Side-chain replacements in a helical minibinder against a Moraxella YqcG toxin domain

A valine at the start of a helix, just past a loop ending in arginine, marked the binding site on the Toxin YqcG C-terminal domain-containing protein from Moraxella. The starting design, a 67-residue minibinder, laid two helices across this region. All structures and effects on binding were computational judgments from a structure prediction model, not measurements.

Target sequence: MDVLKQEQGKAGVPNVSQPISGSQAIRQIENGQAVPVGYSRDTQGRLRDSQGRYVSNPDNPKVGDLYSRPSLRVNIKEQIMADYEKLPNGDYRHKTTRTVVKAPVDFGHAYGYEHRRLVLAAQQTGLTQAQFNDFVNSRPDYFRLENRADNQSHRYEKPGNGDLQKIIEDINKFKTQRGIK

Starting binder sequence: DRYDERRYEFLRELIEYDEEKLRRARRREDEMNDGERLNFEDMEEDYRHARRLLRRVERRMERERRQ

Predicted complex (target, then binder):
């Protein structure tokens, strides 16, 4: 059960808020719990321990996200694409803003709806991974077509980890609509 | 029908896009955590769904050519 509990019993000096292990922190966060004491997030939403080191998922050594990134489903991709027209040269033009996006394209997060912000809002509202996937796939307005090189460079992302209020409100509405406590 | 032709081409492009993502994910399948596994399974199911949609559009276009 608990190697950490054995350590608590020694010397008679209680450790009232000793940080849990990185593995436990990741599992709790993946289950929708708050970021545990002793852990923090960087500007991209990645988890760091009290020494500032990245906390990697023990089952996946990539730099840790609190939630695994959802795949977009065909229905949301069609909804996103409905705002664009394909040009003869293969590029896409947004029907309303008339902005041209050069191919090849990805489905990128819209400004202010970056994955790290979605993750932080989902964590604060207690979504499971499956609920997070369903939520993200209910929000075509959180995405846009983006040139692949621009998407991979993160050039057009909103800086910082704040400005979560709209996303939290959207998640809470989603939870109510789906009967999630 | 012009709508069906555009949707057909769109679905084909989406399916090709997703096939590359699935190939990459399969190379890592043994290393996935529970969340990544769930998301991979969701992507596989959606891929099968997308192929069913494509077949439906194909059948509709075939019926229209026969009229």
């Amino acid at each position: 059960m608990d190697v950490l509990k054995q350590e608590q019993g020694k010397a008679g000096v209680p450790n009232v808020s000793q940080p849990i292990s990185g593995s436990q922190a990741i599992r709790q966060i993946e289950n929708g719990q708050a970021v545990p004491v002793g852990y923090s997030r960087d500007t991209q939403g990645r988890l760091r321990d009290s020494q500032g080191r990245y906390v990697s998922n023990p089952d996946n050594p990539k730099v840790g996200d609190l939630y695994s990134r959802p795949s977009l489903r065909v229905n949301i991709k069609e909804q996103i694409m409905a705002d664009y027209e394909k040009l003869p040269n293969g590029d896409y033009r947004h029907k309303t803003t008339r902005t041209v996006v050069k191919a090849p394209v990805d489905f990128g997060h819209a400004y202010g709806y970056e994955h790290r912000r979605l993750v932080l809002a989902a964590q604060q509202t207690g979504l499971t991974q499956a609920q997070f996937n369903d939520f993200v796939n209910s929000r075509p307005d959180y995405f846009r077509l983006e040139n692949r090189a621009d998407n991979q460079s993160h050039r057009y992302e909103k800086p910082g980890n704040g400005d979560l209020q709209k996303i939290i409100e959207d998640i809470n509405k989603f939870k109510t609509q789906r009967g999630i406590k | 029908d012009r709508y069906d032709e555009r949707r057909y081409e769109f679905l084909r492009e989406l399916i090709e896009y997703d096939e590359e993502k699935l190939r990459r994910a399969r190379r890592r399948e043994d290393e996935m955590n529970d969340g990544e596994r769930l998301n991979f399974e969701d992507m596989e199911e959606d891929y099968r769904h997308a192929r069913r949609l494509l077949r439906r559009v194909e059948r509709r276009m075939e019926r229209e050519r026969r009229q």

The binder's first helix faced target K77, E78, M81 and F107. Its second ran along the target loop from S68 to R73, covered V74, and reached Q129, A130 and N133. Each trial made one or more replacements in the reference, meaning the best design so far, and was compared with it.

In the first trial, E31->N was predicted to make the binder neither tighter nor looser. Neither side chain at this first-helix position made steady contact with the target, which probably explained why the charge was dispensable. The starting design remained the reference.

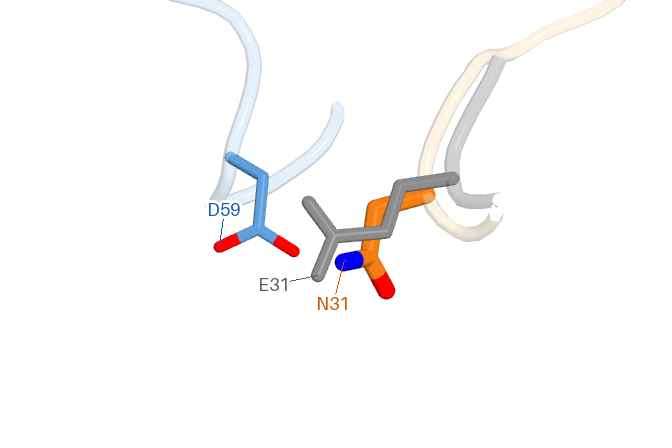
Binder replacement E31->N near target D59, with the old side chain in gray, the new one in orange and target residues in blue. In every panel, a dashed line is a polar contact in that particular model; the description keeps to bonds found in a majority of the models.

Introducing A50->L in the second helix gave far looser predicted binding, and it was discarded. Leucine rested against target V74, as alanine had, but binder E36 lost its backbone hydrogen bond to target S68. The larger side chain may have propped the helix away from the surface.

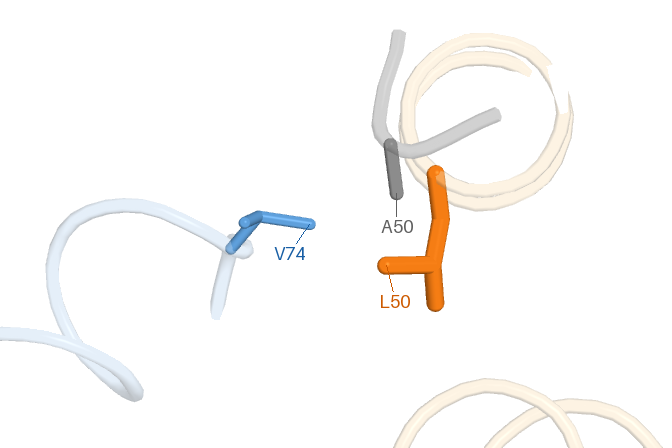
Binder A50->L beside target V74.

With G35->H/N39->S, computed binding held about level. Binder G35 had only grazed target S68 and Q129, whereas histidine lay against L66 and Q129 and hydrogen-bonded to both and to E30. The shorter serine kept the bond from binder N39 to target N133 but lost those to the S68 and R69 backbone, and the pose shifted. Gains and losses may have cancelled, and the pair was not kept.

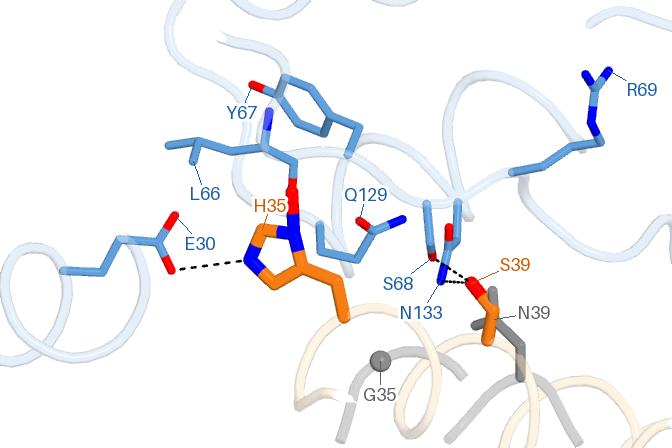
Binder G35->H/N39->S with target E30, L66, S68, R69, Q129 and N133.

The Y17->R/M43->H variant was predicted to engage the target more strongly and became the reference. In the first helix, arginine traded tyrosine's hydrogen bond to target D106 and packing on F107 for a salt bridge with D106, though it lay near the like-charged target R148. In the second, histidine kept methionine's contact with target S71 and added a hydrogen bond to it. Either polar gain could have outweighed the loss of binder E13 and L14 contacts with target Y92 and F107, respectively.

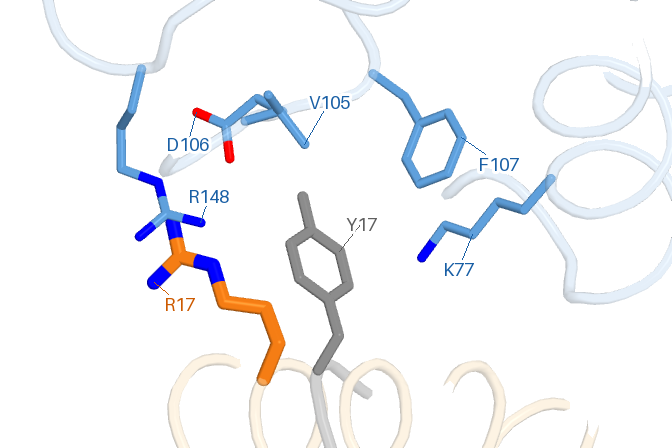
Binder Y17->R with target D106, F107 and R148.

R7->P/D46->A was expected to make a far looser binder and was rejected. In the reference, binder R7 formed a salt bridge with target E78, while binder D46 lay against target R73 and V74 and hydrogen-bonded to the V74 backbone. The variant could not be placed reliably, so its contacts were unknown. Neither new side chain could supply those polar bonds, and proline may also have disturbed the first helix.

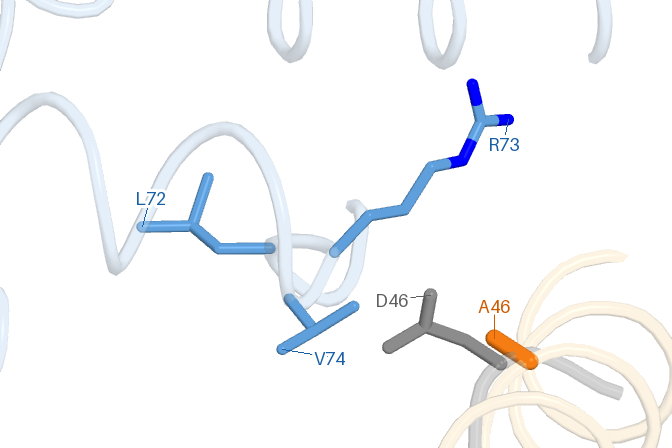
Binder D46->A, overlaid on the earlier pose, with target L72, R73 and V74.

Introducing R59->A left predicted binding essentially steady, and the reference stood. This position, late in the second helix, had no lasting contact with the target before or after.

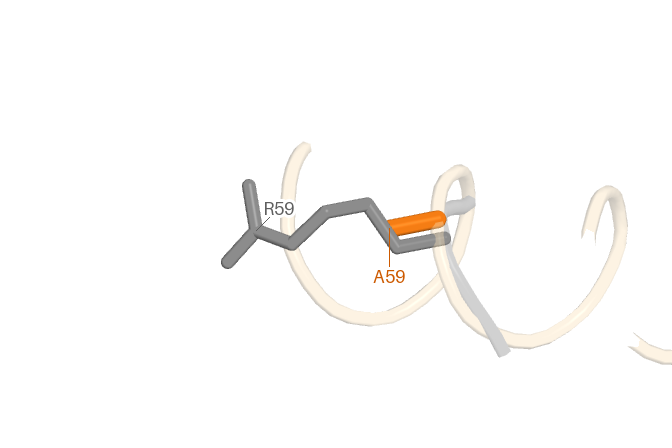
Binder R59->A, with no target residue close enough to be drawn.

Modelled binding with D46->Q worsened sharply, and the aspartate was retained. Glutamine still touched target R73 and bonded to the V74 backbone, but it no longer packed on V74, and the pose moved. Binder N39, H43 and A50 lost contacts with target Q129, S71 and V74, respectively. A short acid plausibly fitted best here, since a negative charge suits both a neighbouring arginine and the exposed backbone amides at the start of a helix.

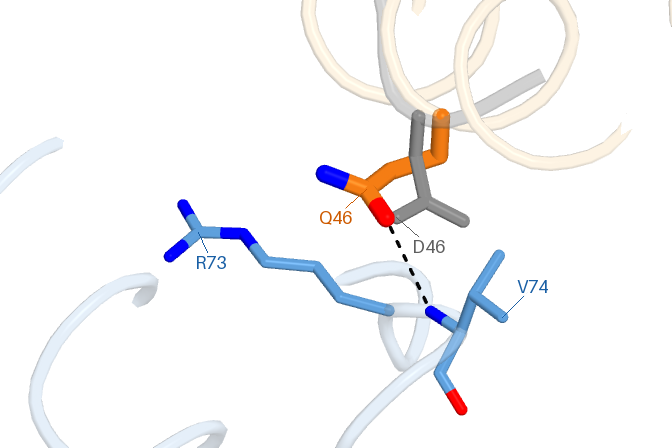
Binder D46->Q with target R73 and V74, the old binder overlaid on the new pose.

The L38->V variant's computed engagement intensified, and it became the reference. Leucine had touched target A130, whereas valine lay against both Q129 and A130. The compact, branched side chain apparently sat more snugly between the binder's second helix and this target helix.

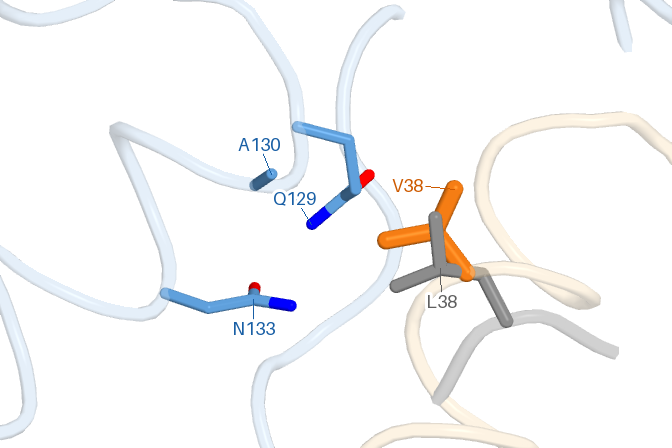
Binder L38->V with target Q129, A130 and N133.

R6->D/D46->Q was predicted to loosen binding greatly and was dropped. Binder position 6 made no steady target contact with either charge. Glutamine again kept the R73 contact and V74 backbone bond but lost packing on V74 in a shifted pose, making it the likelier cause, given its effect alone.

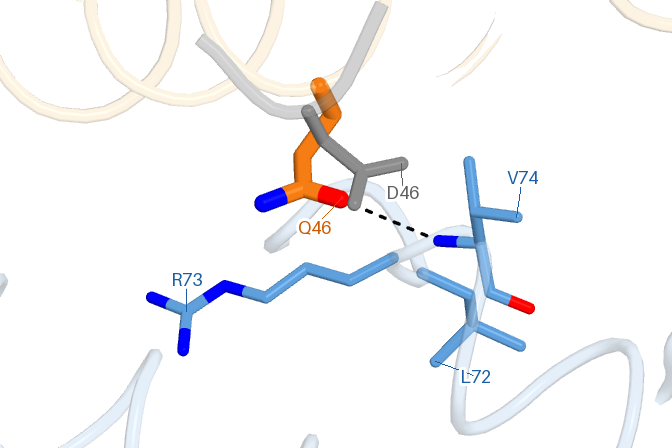
Binder D46->Q with target L72, R73 and V74.

Introducing F10->L/D46->Q gave much looser modelled binding, and the reference was unchanged. The first-helix phenylalanine had spanned target K77, E78 and M81, but leucine reached only M81, and glutamine touched only R73. In the altered pose, binder L11, L14 and D18 picked up contacts while binder L53 left target V74. Because D46->Q was damaging alone, the effect of leucine remained unresolved.

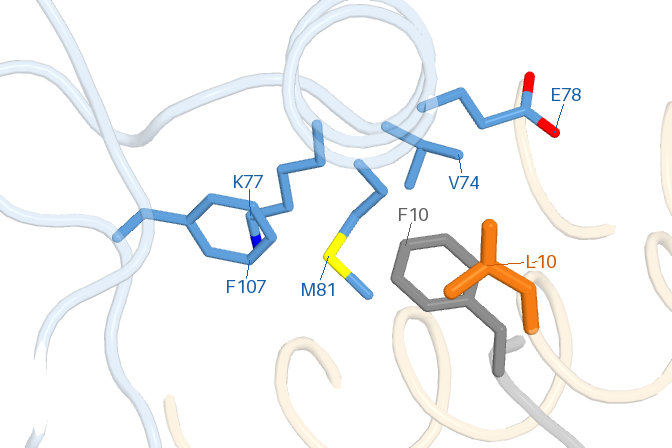
Binder F10->L with target K77, E78, M81 and F107.

Predicted binding with F10->R/A50->E fell steeply, and neither replacement was kept. No dependable pose emerged. Both replacements put charges where nonpolar side chains had packed, binder F10 on target K77, E78 and M81 and binder A50 on target V74, so either could have been responsible.

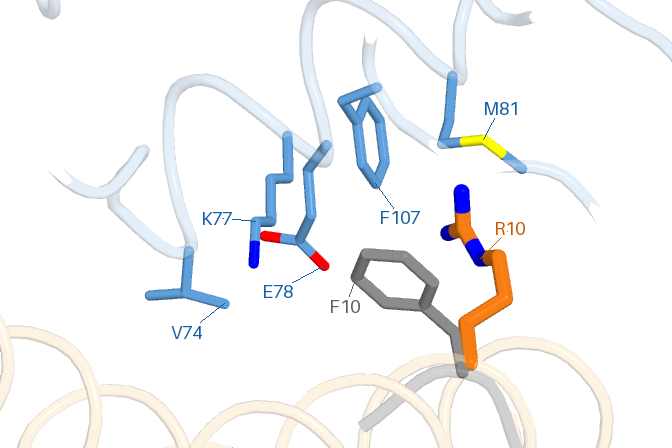
Binder F10->R, overlaid on the earlier pose, with target K77, E78 and M81.

The R7->Y/G35->F variant's engagement was computed to stay about the same, and it was not adopted. Tyrosine exchanged the salt bridge to target E78 for a hydrogen bond and packing, while binder R2 formed a new bridge to E78. Phenylalanine covered target L66, Y67 and Q129, which glycine had left largely untouched. Target S68 gained contacts with binder N39 but lost its bond to binder E36, and the changes seemed to balance.

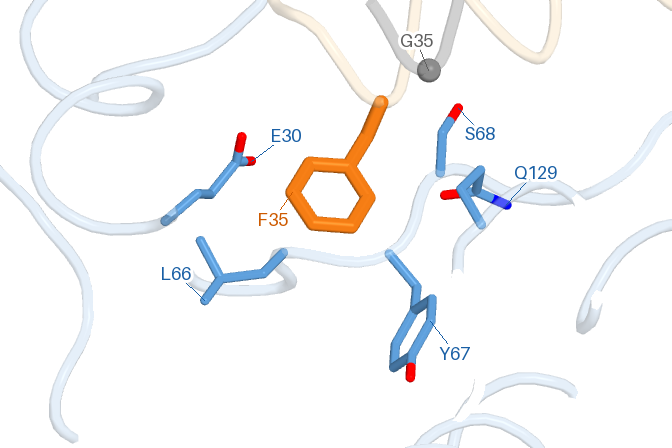
Binder G35->F with target L66, Y67, S68 and Q129.

R17->E/A50->T was predicted to make a tighter binder, which became the reference. Glutamate made no steady target contact, so both the salt bridge to target D106 and the close approach to like-charged R148 disappeared. Threonine packed on target V74, as alanine had, and binder F10 gained contact with target F107. Relief of repulsion or a slightly fuller fit at V74 might have helped, but the two were not separated.

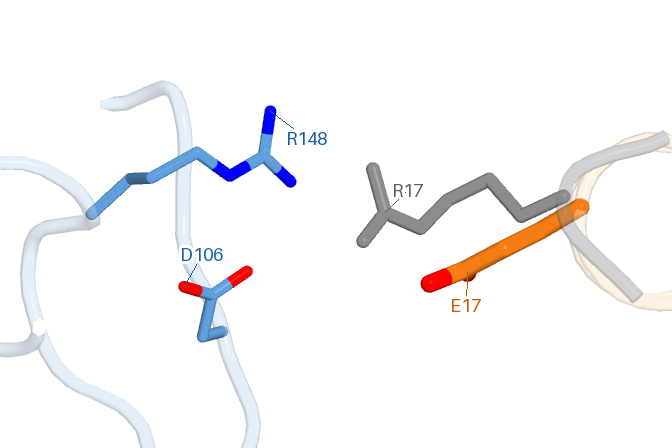
Binder R17->E with target D106 and R148.

Introducing M32->L/D46->Q gave far weaker computed binding, and the pair was discarded. Binder position 32, in the connecting loop, made no steady target contact either way. Glutamine stayed against target R73 but lost the V74 backbone bond. Binder T50 and F10 left target V74 and F107, respectively, although binder L14 reached V74. The result again pointed to position 46.

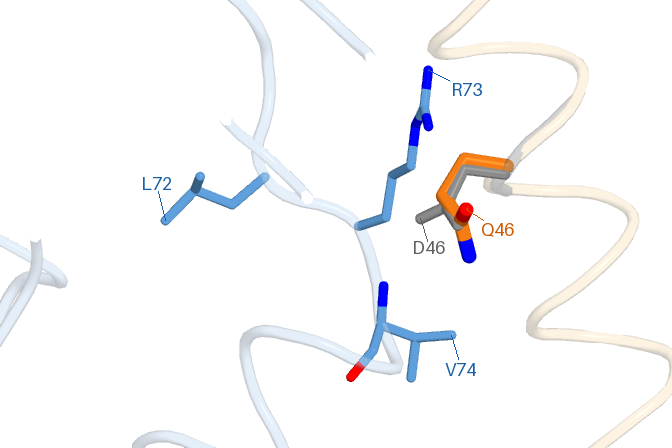
Binder D46->Q beside target L72, R73 and V74.

Binding with R7->H was predicted to worsen, so arginine stayed. Histidine, shorter and mostly neutral, made a hydrogen bond to target E78 in place of the salt bridge, and binder L53 lost contact with target V74. Unlike in the tyrosine variant, no substitute bridge formed, suggesting that E78 favored a cationic partner.

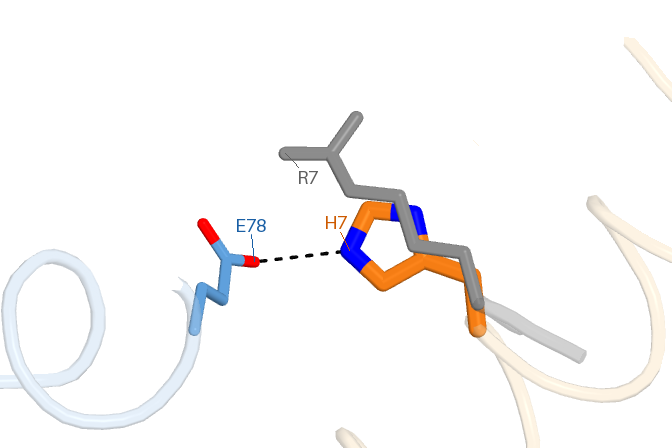
Binder R7->H with target E78.

The best design overall carried Y17->E/L38->V/M43->H/A50->T. Its predicted binding was far better than that of the start, and its interface was modelled with confidence.

Final binder sequence: DRYDERRYEFLRELIEEDEEKLRRARRREDEMNDGERVNFEDHEEDYRHTRRLLRRVERRMERERRQ

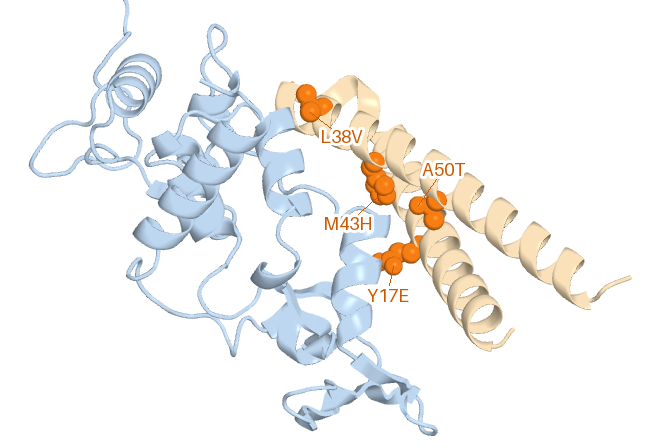
The final complex, with the target in pale blue, the binder in pale orange and side chains differing from the start as orange spheres.

The predictions favored a second helix seated closely on the target, with a short aspartate at binder position 46 against target R73 and the V74 backbone. They favored compact valine at 38 against target Q129 and A130, and a small side chain at 50, alanine or threonine, sharing V74 with binder L53. Binder E36, N39 and D42 supplied polar bonds along the target loop and nearby helix, although N39->S was tolerated alongside G35->H. On the first helix, the favored design placed arginine at 7 opposite target E78, phenylalanine at 10 across K77, E78, M81 and F107, and leucine at 14 on K77. Binder E17 and H43 each arrived in a paired replacement and made no steady contact in the final model, so their individual value was uncertain. The predictions argued against glutamine at 46, leucine at 50 and histidine at 7 and, less conclusively, against charges at 10 or 50 and proline at 7.